# Side-chain preferences at the interface between a nanobody and an XRE family regulator

The target was an XRE family transcriptional regulator from Cyanophyceae, possibly a single domain of the protein.

Target sequence: MNANDLKQDAPEITLESLIETSGKTQRELGIALGVTELTIRNWAKRRKIPRLDNAAALAAELGVSLKTLTRSLQIDVARVPDDTRYPSDD

Starting nanobody, numbered sequentially along the chain: QVQLVESGGGLVQPGGSLRLSCAASGFTIRDYQMNWYRQVPGQGLEWVTSIYPENLKQYADSVKGRFTVSRDNPKSTVSLQMNSLKPEDTGVYYCMAQDLDDPKEKHWGQGTQVTVSS

Predicted structure:
Amino acid sequence: MNANDLKQDAPEITLESLIETSGKTQRELGIALGVTELTIRNWAKRRKIPRLDNAAALAAELGVSLKTLTRSLQIDVARVPDDTRYPSDD
Amino acid sequence: QVQLVESGGGLVQPGGSLRLSCAASGFTIRDYQMNWYRQVPGQGLEWVTSIYPENLKQYADSVKGRFTVSRDNPKSTVSLQMNSLKPEDTGVYYCMAQDLDDPKEKHWGQGTQVTVSS
Repeated sequence: MNANDLKQDAPEITLESLIETSGKTQRELGIALGVTELTIRNWAKRRKIPRLDNAAALAAELGVSLKTLTRSLQIDVARVPDDTRYPSDD
Repeated sequence: QVQLVESGGGLVQPGGSLRLSCAASGFTIRDYQMNWYRQVPGQGLEWVTSIYPENLKQYADSVKGRFTVSRDNPKSTVSLQMNSLKPEDTGVYYCMAQDLDDPKEKHWGQGTQVTVSS
């Protein structure tokens, strides 16, 4: 296969896409986190970056790692180490 | 030696189903974004679906609701269940693994032919 023939590539992961994949509305997320729907919209539109405590709660609510959530906010985390793993984690 | 091998392609009637498999060797897929692309006759290569380490899934609009991607990290395999197949789904389907910690590193399979025809 020749990658130079690529006409359409995978979309970048965004907070909007994580929310869509989760099946939850921004209103529901606001209720779950105790913040306004406007606050969720501002994070999704990249107008504001959530504080760390809200980012952790958001990641938990969306069912993703904090690293994946941070990537969805367009922050480069490629060099961030993963958590320690044991063989049984497979 | 890193390798991806697709299987499960074939000829099917419109409305039918197929299940593609992608087997990885020489690495584990645990921390990889796993992707399916297809080469449609007379057109370029196009993205079909992605599955992330946390089982996050994204689908192209043209397949959403009909295709389901899944991964089995212990077996280093990815599957694509294709239901309600249309003639427009005809093409060569490629598996691609992308290292999320080194996005320039991409591994491609050789492809498997899917033909949807009366």

Nothing was measured in the laboratory, and every structure and effect on binding described here is a computational prediction.

## CDR2 and the CDR1 edge

The first candidate combined R30S with L56Q and ranked about level with the starting design. In CDR1, Arg30 had rested against the target's Arg85 and Asp89, bringing two positive charges close together, whereas serine made no lasting contact. In CDR2, Leu56 had packed against target residues Ile13, Leu18 and Thr21; glutamine kept the latter two and exchanged Ile13 for Val64. Neither original side chain seemed indispensable, and the starting design remained the current lead.

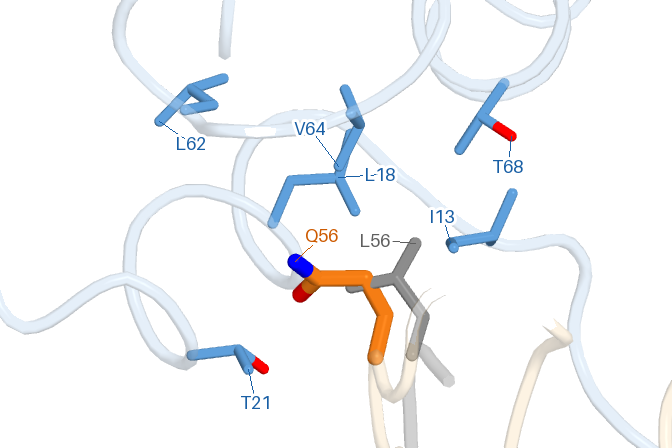
The L56Q substitution beside target residues Ile13, Leu18, Thr21 and Val64, with the old side chain in gray, the new one in orange and the target's residues in blue. Here and below, any dashes link polar atoms that lie close in one sampled model; the description keeps to bonds found in a majority of the models.

Pairing R30S with D31Y was predicted to be tolerated, without any gain. Ser30 again lay free of the target. The binder's Asp31 had formed a salt bridge with the target's Arg85 while sitting near the like-charged Asp82, and tyrosine instead packed against Tyr86 and Pro87. The new packing may have offset the lost ion pair. Neither substitution was kept.

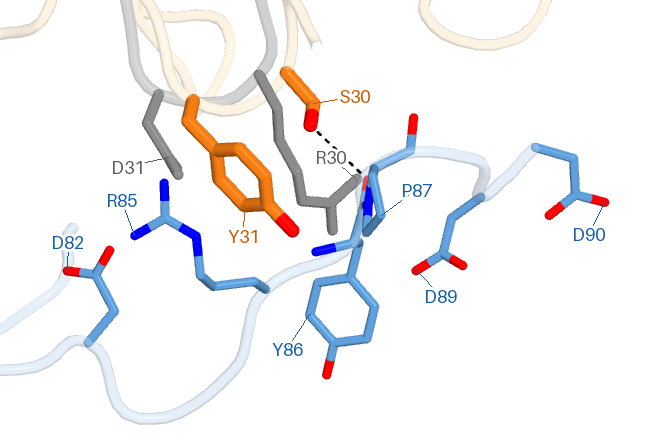
D31Y and R30S with target residues Asp82, Arg85, Tyr86, Pro87 and Asp89.

## CDR3 near the target's Lys67 and Arg71

With L100D, predicted binding was weaker than for the current lead, and the substitution was dropped. Leu100 had only grazed the target's Arg71 and Ala78. An acid might seem a natural partner for that arginine, but the candidate could not be placed reliably on the target, so its contacts offered no explanation.

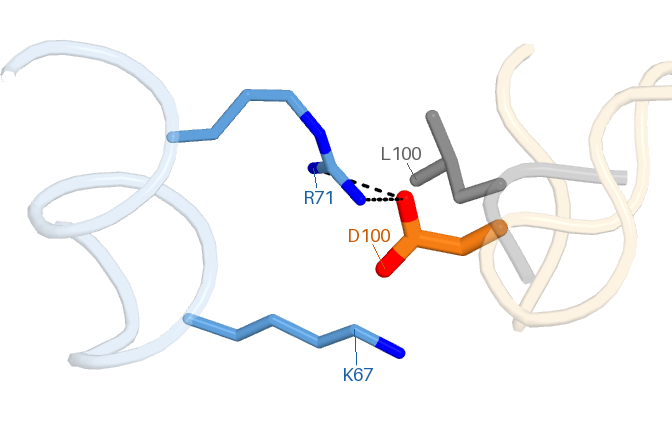
Position 100 in the L100D candidate, with target residues Lys67 and Arg71.

The D101V candidate outperformed the starting design in silico and became the current lead. Asp101 had formed a salt bridge with the target's Lys67, but it also lay close to the target's Asp82. Valine removed that repulsion and packed against Lys67, Val77 and Ala78, while the binder's Asp31 took over the salt bridge to Lys67. The site therefore appeared better suited to a compact hydrophobic residue, with the lysine's charge met from another loop.

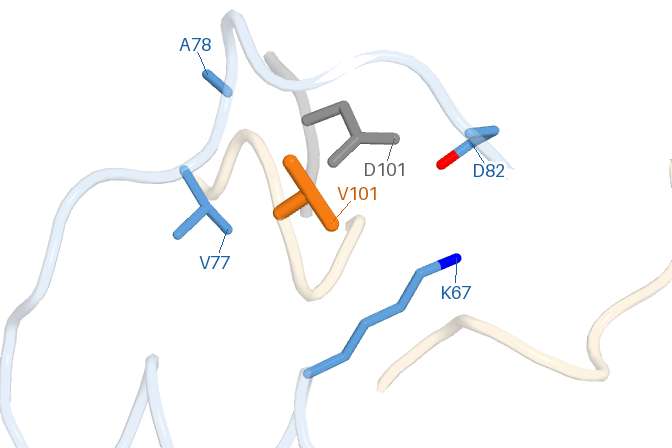
D101V among target residues Lys67, Val77, Ala78 and Asp82.

## The charged positions of CDR1

R30G together with D31K was predicted to be severely damaging and was discarded. Glycine gave up the contacts of Arg30, which in the current lead included a hydrogen bond to the backbone of the target's Asp89. Asp31 had bridged to the target's Lys67 and Arg85, whereas lysine paired with Asp82. Reversing the charge near these basic residues was a plausible cause, although glycine may also have loosened the loop.

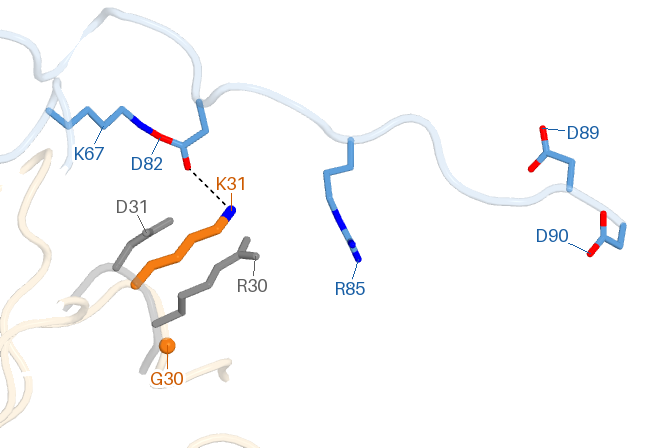
D31K and R30G with target residues Lys67, Asp82, Arg85 and Asp89.

## CDR2 against the target's helices

A candidate carrying Y52F and L56T ranked far lower than the current lead. Tyr52 had packed against the target's Ile13, and phenylalanine extended this contact to Pro11 and Glu12. Thr56 kept the leucine's contact with Thr21, hydrogen-bonded to it and also reached Ser17. Elsewhere, the salt bridge from the binder's Asp31 to Lys67 disappeared, and hydrogen bonds to the target's N-terminal segment were rearranged. These wider changes may have outweighed the local gains, and the pair was not retained.

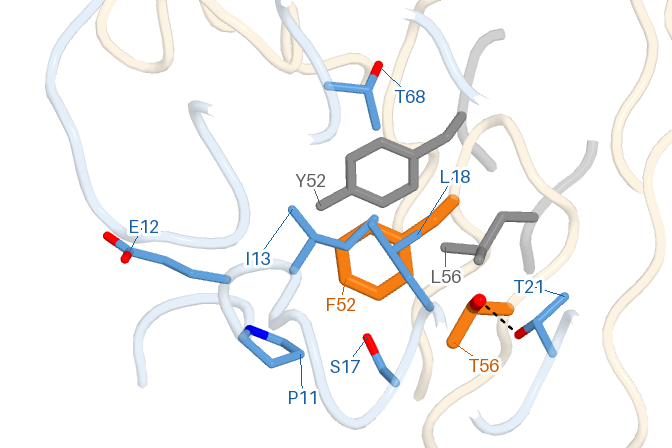
L56T and Y52F beside target residues Pro11, Glu12, Ile13, Ser17 and Thr21.

Introducing S50D and E54D made predicted binding much weaker, and both were set aside. Ser50 had been at the margin of the target's Ala10. Glu54 had been far more engaged, packing against Val64 and Thr68 and hydrogen-bonding to Thr68 and to both the side chain and backbone of Ser65. No dependable pose emerged for the candidate. Aspartate may have been too short to serve this network, but the new charge at position 50 could also have been responsible.

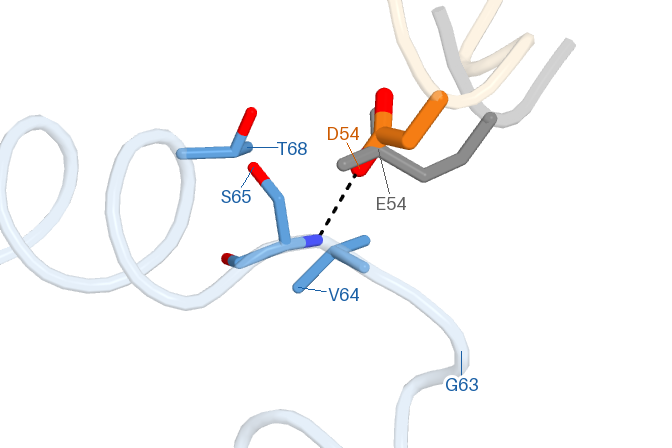
E54D with target residues Gly63, Val64, Ser65 and Thr68.

## Positions 30 and 99 and the neighboring loops

The combination of R30I and D99S was predicted to be advantageous, and this candidate became the current lead. Isoleucine abandoned the contacts of Arg30 with the target's Arg85 and Asp89, ending the close approach of like charges. Asp99 had only brushed the target's Arg71, and serine had no persistent contact at this stage, but the adjacent Leu100 now packed against that arginine. Because earlier candidates had removed Arg30 without benefit, relief of repulsion was an incomplete explanation. CDR3 may have settled more favorably, though neither substitution was tested alone.

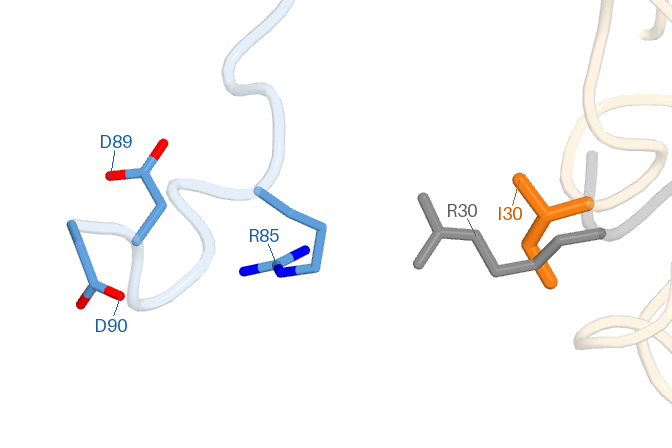
R30I with target residues Arg85, Asp89 and Asp90.

When L56I was combined with L100F, the candidate underperformed the current lead by a wide margin in silico and was rejected. Position 56 moved from the target's Thr21 to Leu18. Phe100 kept the contact with Arg71, added a backbone hydrogen bond to it and reached Thr68. However, the binder's Asp31 no longer packed against Lys67, nor Glu54 against Val64. The larger ring or the branched isoleucine may have displaced these neighbors.

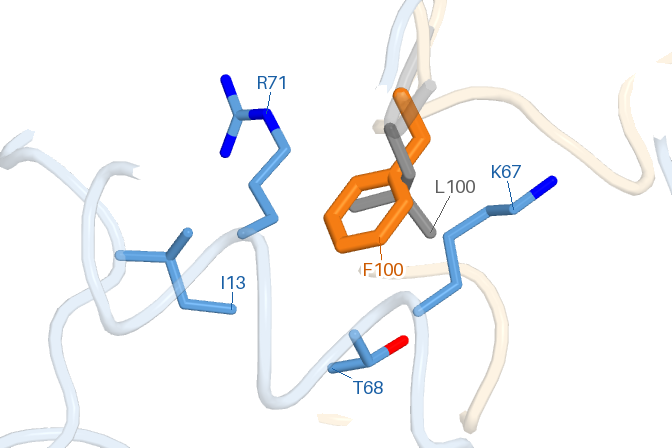
L100F with target residues Ile13, Lys67, Thr68 and Arg71.

## Bulk and charge in CDR3

The double substitution V101W and P103W ranked far lower and was not carried forward. Trp101 still packed against the target's Lys67 and Val77, but traded the valine's packing on Ala78 for a backbone hydrogen bond. Trp103 lay against Arg71, as proline had, and the binder's Leu100 gained contact with Lys67. These modest changes did not account for so large a loss, although two bulky rings could have strained the loop.

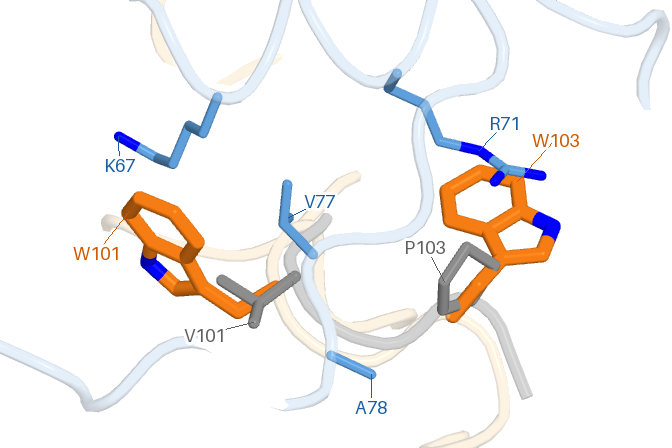
V101W and P103W with target residues Lys67, Arg71, Val77 and Ala78.

L100E, made alone, gave weaker predicted binding, leaving the current lead in place. Where leucine had packed against the target's Arg71, glutamate formed a salt bridge with it and touched Ala78. The nanobody also shifted on the target: its Tyr52 and Glu54 came into contact with Arg71, Glu54 left Val64, and Asp31 lost Lys67. The new ion pairing seemingly did not repay the disruption, and neither acid tried at position 100 had matched leucine.

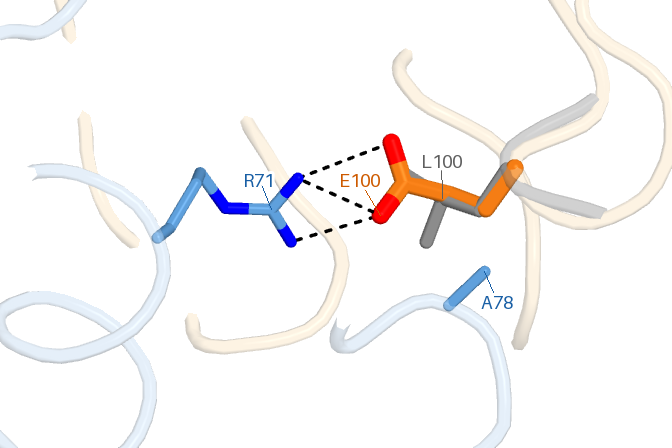
L100E with target residues Arg71 and Ala78, the old binder laid onto the new pose.

## CDR2 at the target's Ser65 and Thr68

On its own, E54G was predicted to be highly damaging, so glutamate was retained. Its hydrogen bonds to the target's Ser65 and Thr68 vanished along with its packing against Val64 and Thr68, and glycine made only glancing contact with Gly63. This isolated the importance of Glu54, whose carboxylate probably anchored CDR2 by accepting hydrogen bonds from the hydroxyl groups and backbone there.

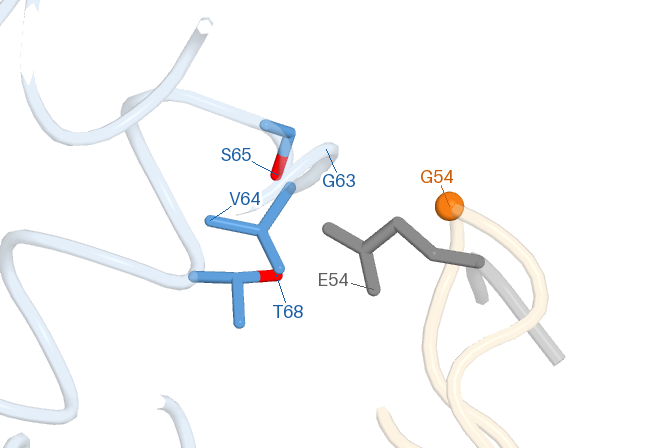
E54G with target residues Gly63, Val64, Ser65 and Thr68.

A candidate with Y52T and E54H also fell far below the current lead in silico and was discarded. It removed both the ring that had packed against the target's Ile13 and the carboxylate that had engaged Ser65 and Thr68. Its pose was too uncertain for new contacts to be assigned. The result was consistent with a need for glutamate at position 54, although the loss of tyrosine may have contributed.

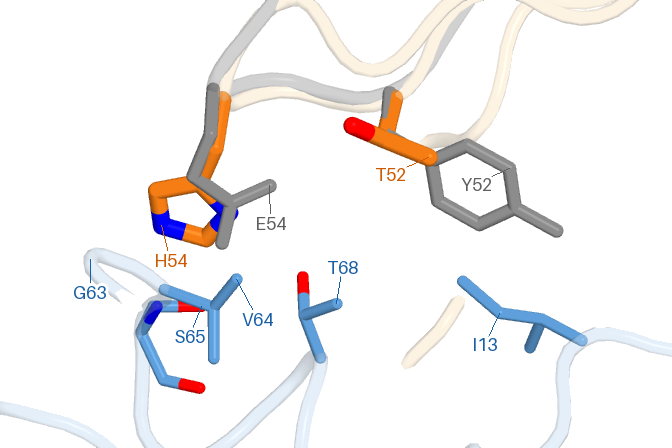
E54H and Y52T laid onto the earlier design's pose, with target residues Ile13, Val64, Ser65 and Thr68.

## CDR3 along target residues 71 to 78

With D102S and P103L, predicted binding was stronger, and the candidate became the current lead. Asp102 had packed against the target's Ala78, whereas serine lay only loosely near Arg71, Asp76 and Ala78. Leu103 extended the proline's contact with Arg71 to Gln74 and Asp76, and made a backbone hydrogen bond to Asp76. Leucine supplies the backbone NH that proline lacks, and serine removed a negative charge near Asp76, so either could have helped. Elsewhere in the binder, Tyr52 moved onto Leu18 and Thr68, Gln33 took its place against Ile13, and Leu56 drew away from Thr21.

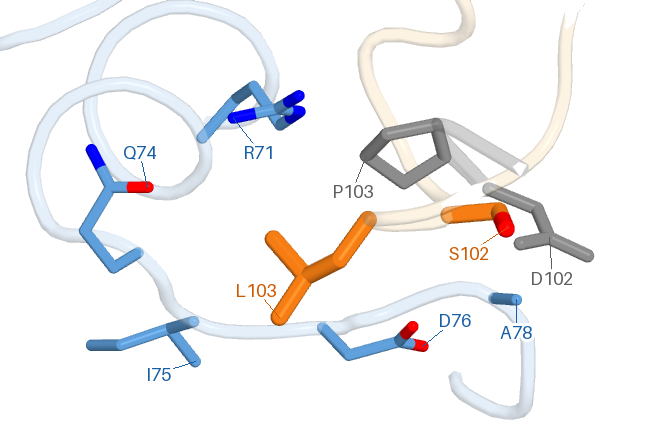
P103L and D102S with target residues Arg71, Gln74, Asp76 and Ala78.

The single substitution L100V ranked much lower than the current lead and was not adopted. Valine packed against the target's Arg71 just as leucine had, and the binder's Ser102 even gained a backbone hydrogen bond to that residue. The contacts thus left the loss unexplained. Taken with the other variants at this position, the result suggested that the particular length and shape of leucine mattered, beyond its hydrophobicity.

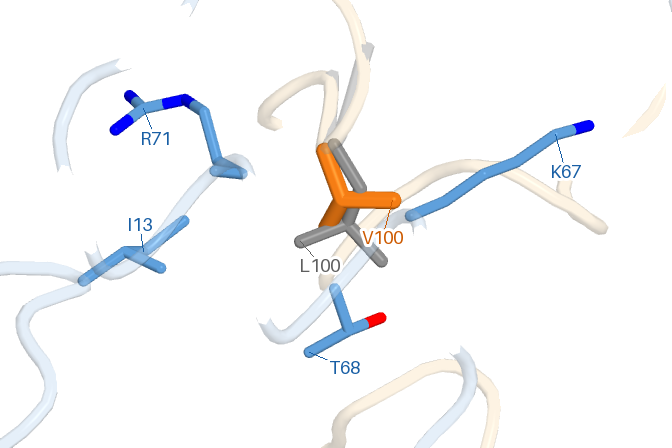
L100V with target residues Ile13, Lys67, Thr68 and Arg71.

## Position 58 at the target's Ser17 and Thr21

Q58R combined with L100V was predicted to be strongly damaging, and the current lead stood. Gln58 had packed against the target's Pro11 and Thr21 and hydrogen-bonded to Ser17 and Thr21; arginine exchanged these contacts for a salt bridge with Glu20. Val100 again lay on Arg71, while the framework residues Tyr37, Gln43 and Leu45 lost hydrogen bonds to the target's N-terminal segment. Since L100V alone had incurred a large penalty, the share due to Arg58 could not be determined.

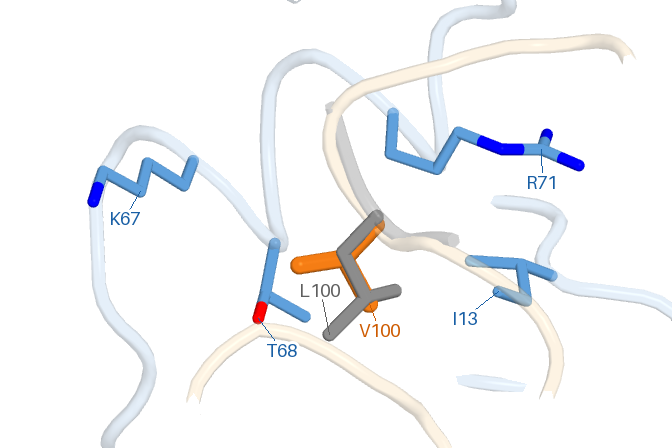
L100V in the candidate also carrying Q58R, with target residues Ile13, Lys67, Thr68 and Arg71.

For L56Q with Q58R, predicted binding was far weaker, and neither substitution was kept. Gln56 packed against the target's Thr21, which leucine had by now only skimmed. Arg58 lost the glutamine's hydrogen bonds and hardly reached Ser17 or Thr21, and the binder's Tyr52 returned from Leu18 to Ile13 as Gln33 left it. L56Q had been tolerated earlier, which made Arg58 the likelier cause, although that comparison involved a different background.

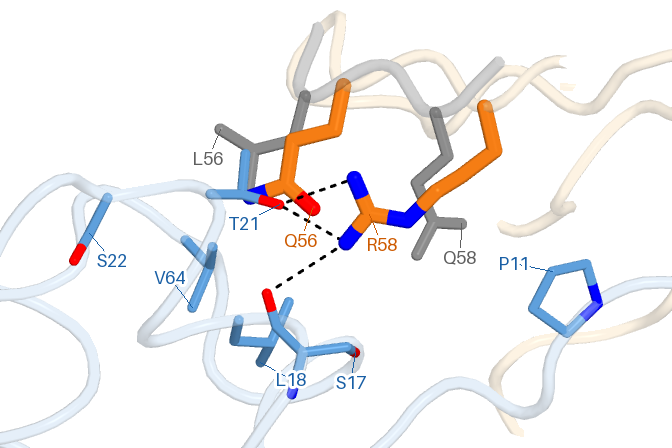
Q58R and L56Q with target residues Pro11, Ser17, Leu18, Thr21 and Val64.

## The assembled interface

The best design overall carried R30I, D99S, D101V, D102S and P103L. It ranked far higher than the starting nanobody, and its interface was predicted with confidence.

Final nanobody sequence: QVQLVESGGGLVQPGGSLRLSCAASGFTIIDYQMNWYRQVPGQGLEWVTSIYPENLKQYADSVKGRFTVSRDNPKSTVSLQMNSLKPEDTGVYYCMAQSLVSLKEKHWGQGTQVTVSS

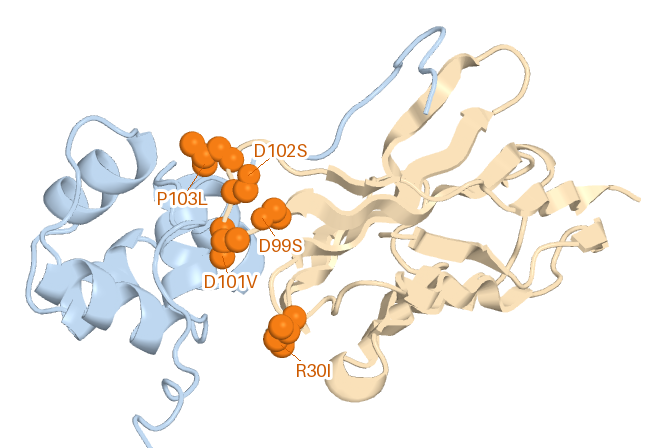
The final complex, with the target in pale blue, the binder in pale orange and the side chains that differ from the start as orange spheres.

The predictions favored a CDR3 that was less acidic than at the start and presented medium-sized aliphatic side chains. In the final model, the binder's Val101 packed against the target's Lys67, Val77 and Ala78, Leu100 against Arg71, and Leu103 against Arg71, Gln74 and Asp76. Backbone hydrogen bonds from Ser99, Val101 and Leu103 secured the loop along this surface.

Outside CDR3, the predictions favored a long acidic side chain at position 54 for the target's Ser65 and Thr68, and a neutral amide at position 58 for Ser17 and Thr21. Tyr52 covered Leu18 and Thr68, and Asp31 answered the charge of Lys67, whereas position 30 needed no direct contact. The binder's framework residues Tyr37, Gln43, Leu45, Trp47, Tyr94 and Trp108 held the target's N-terminal segment, but were never varied, so their preferences remained untested.

The predictions argued most directly against removing the Glu54 side chain, replacing Leu100 with valine or an acid, and keeping aspartate at position 101. On evidence from paired substitutions only, they also disfavored large aromatic rings in CDR3 and positive charges at positions 31 and 58. Above all, they favored preserving the existing hydrogen bonds and close aliphatic packing over trading them for a new salt bridge.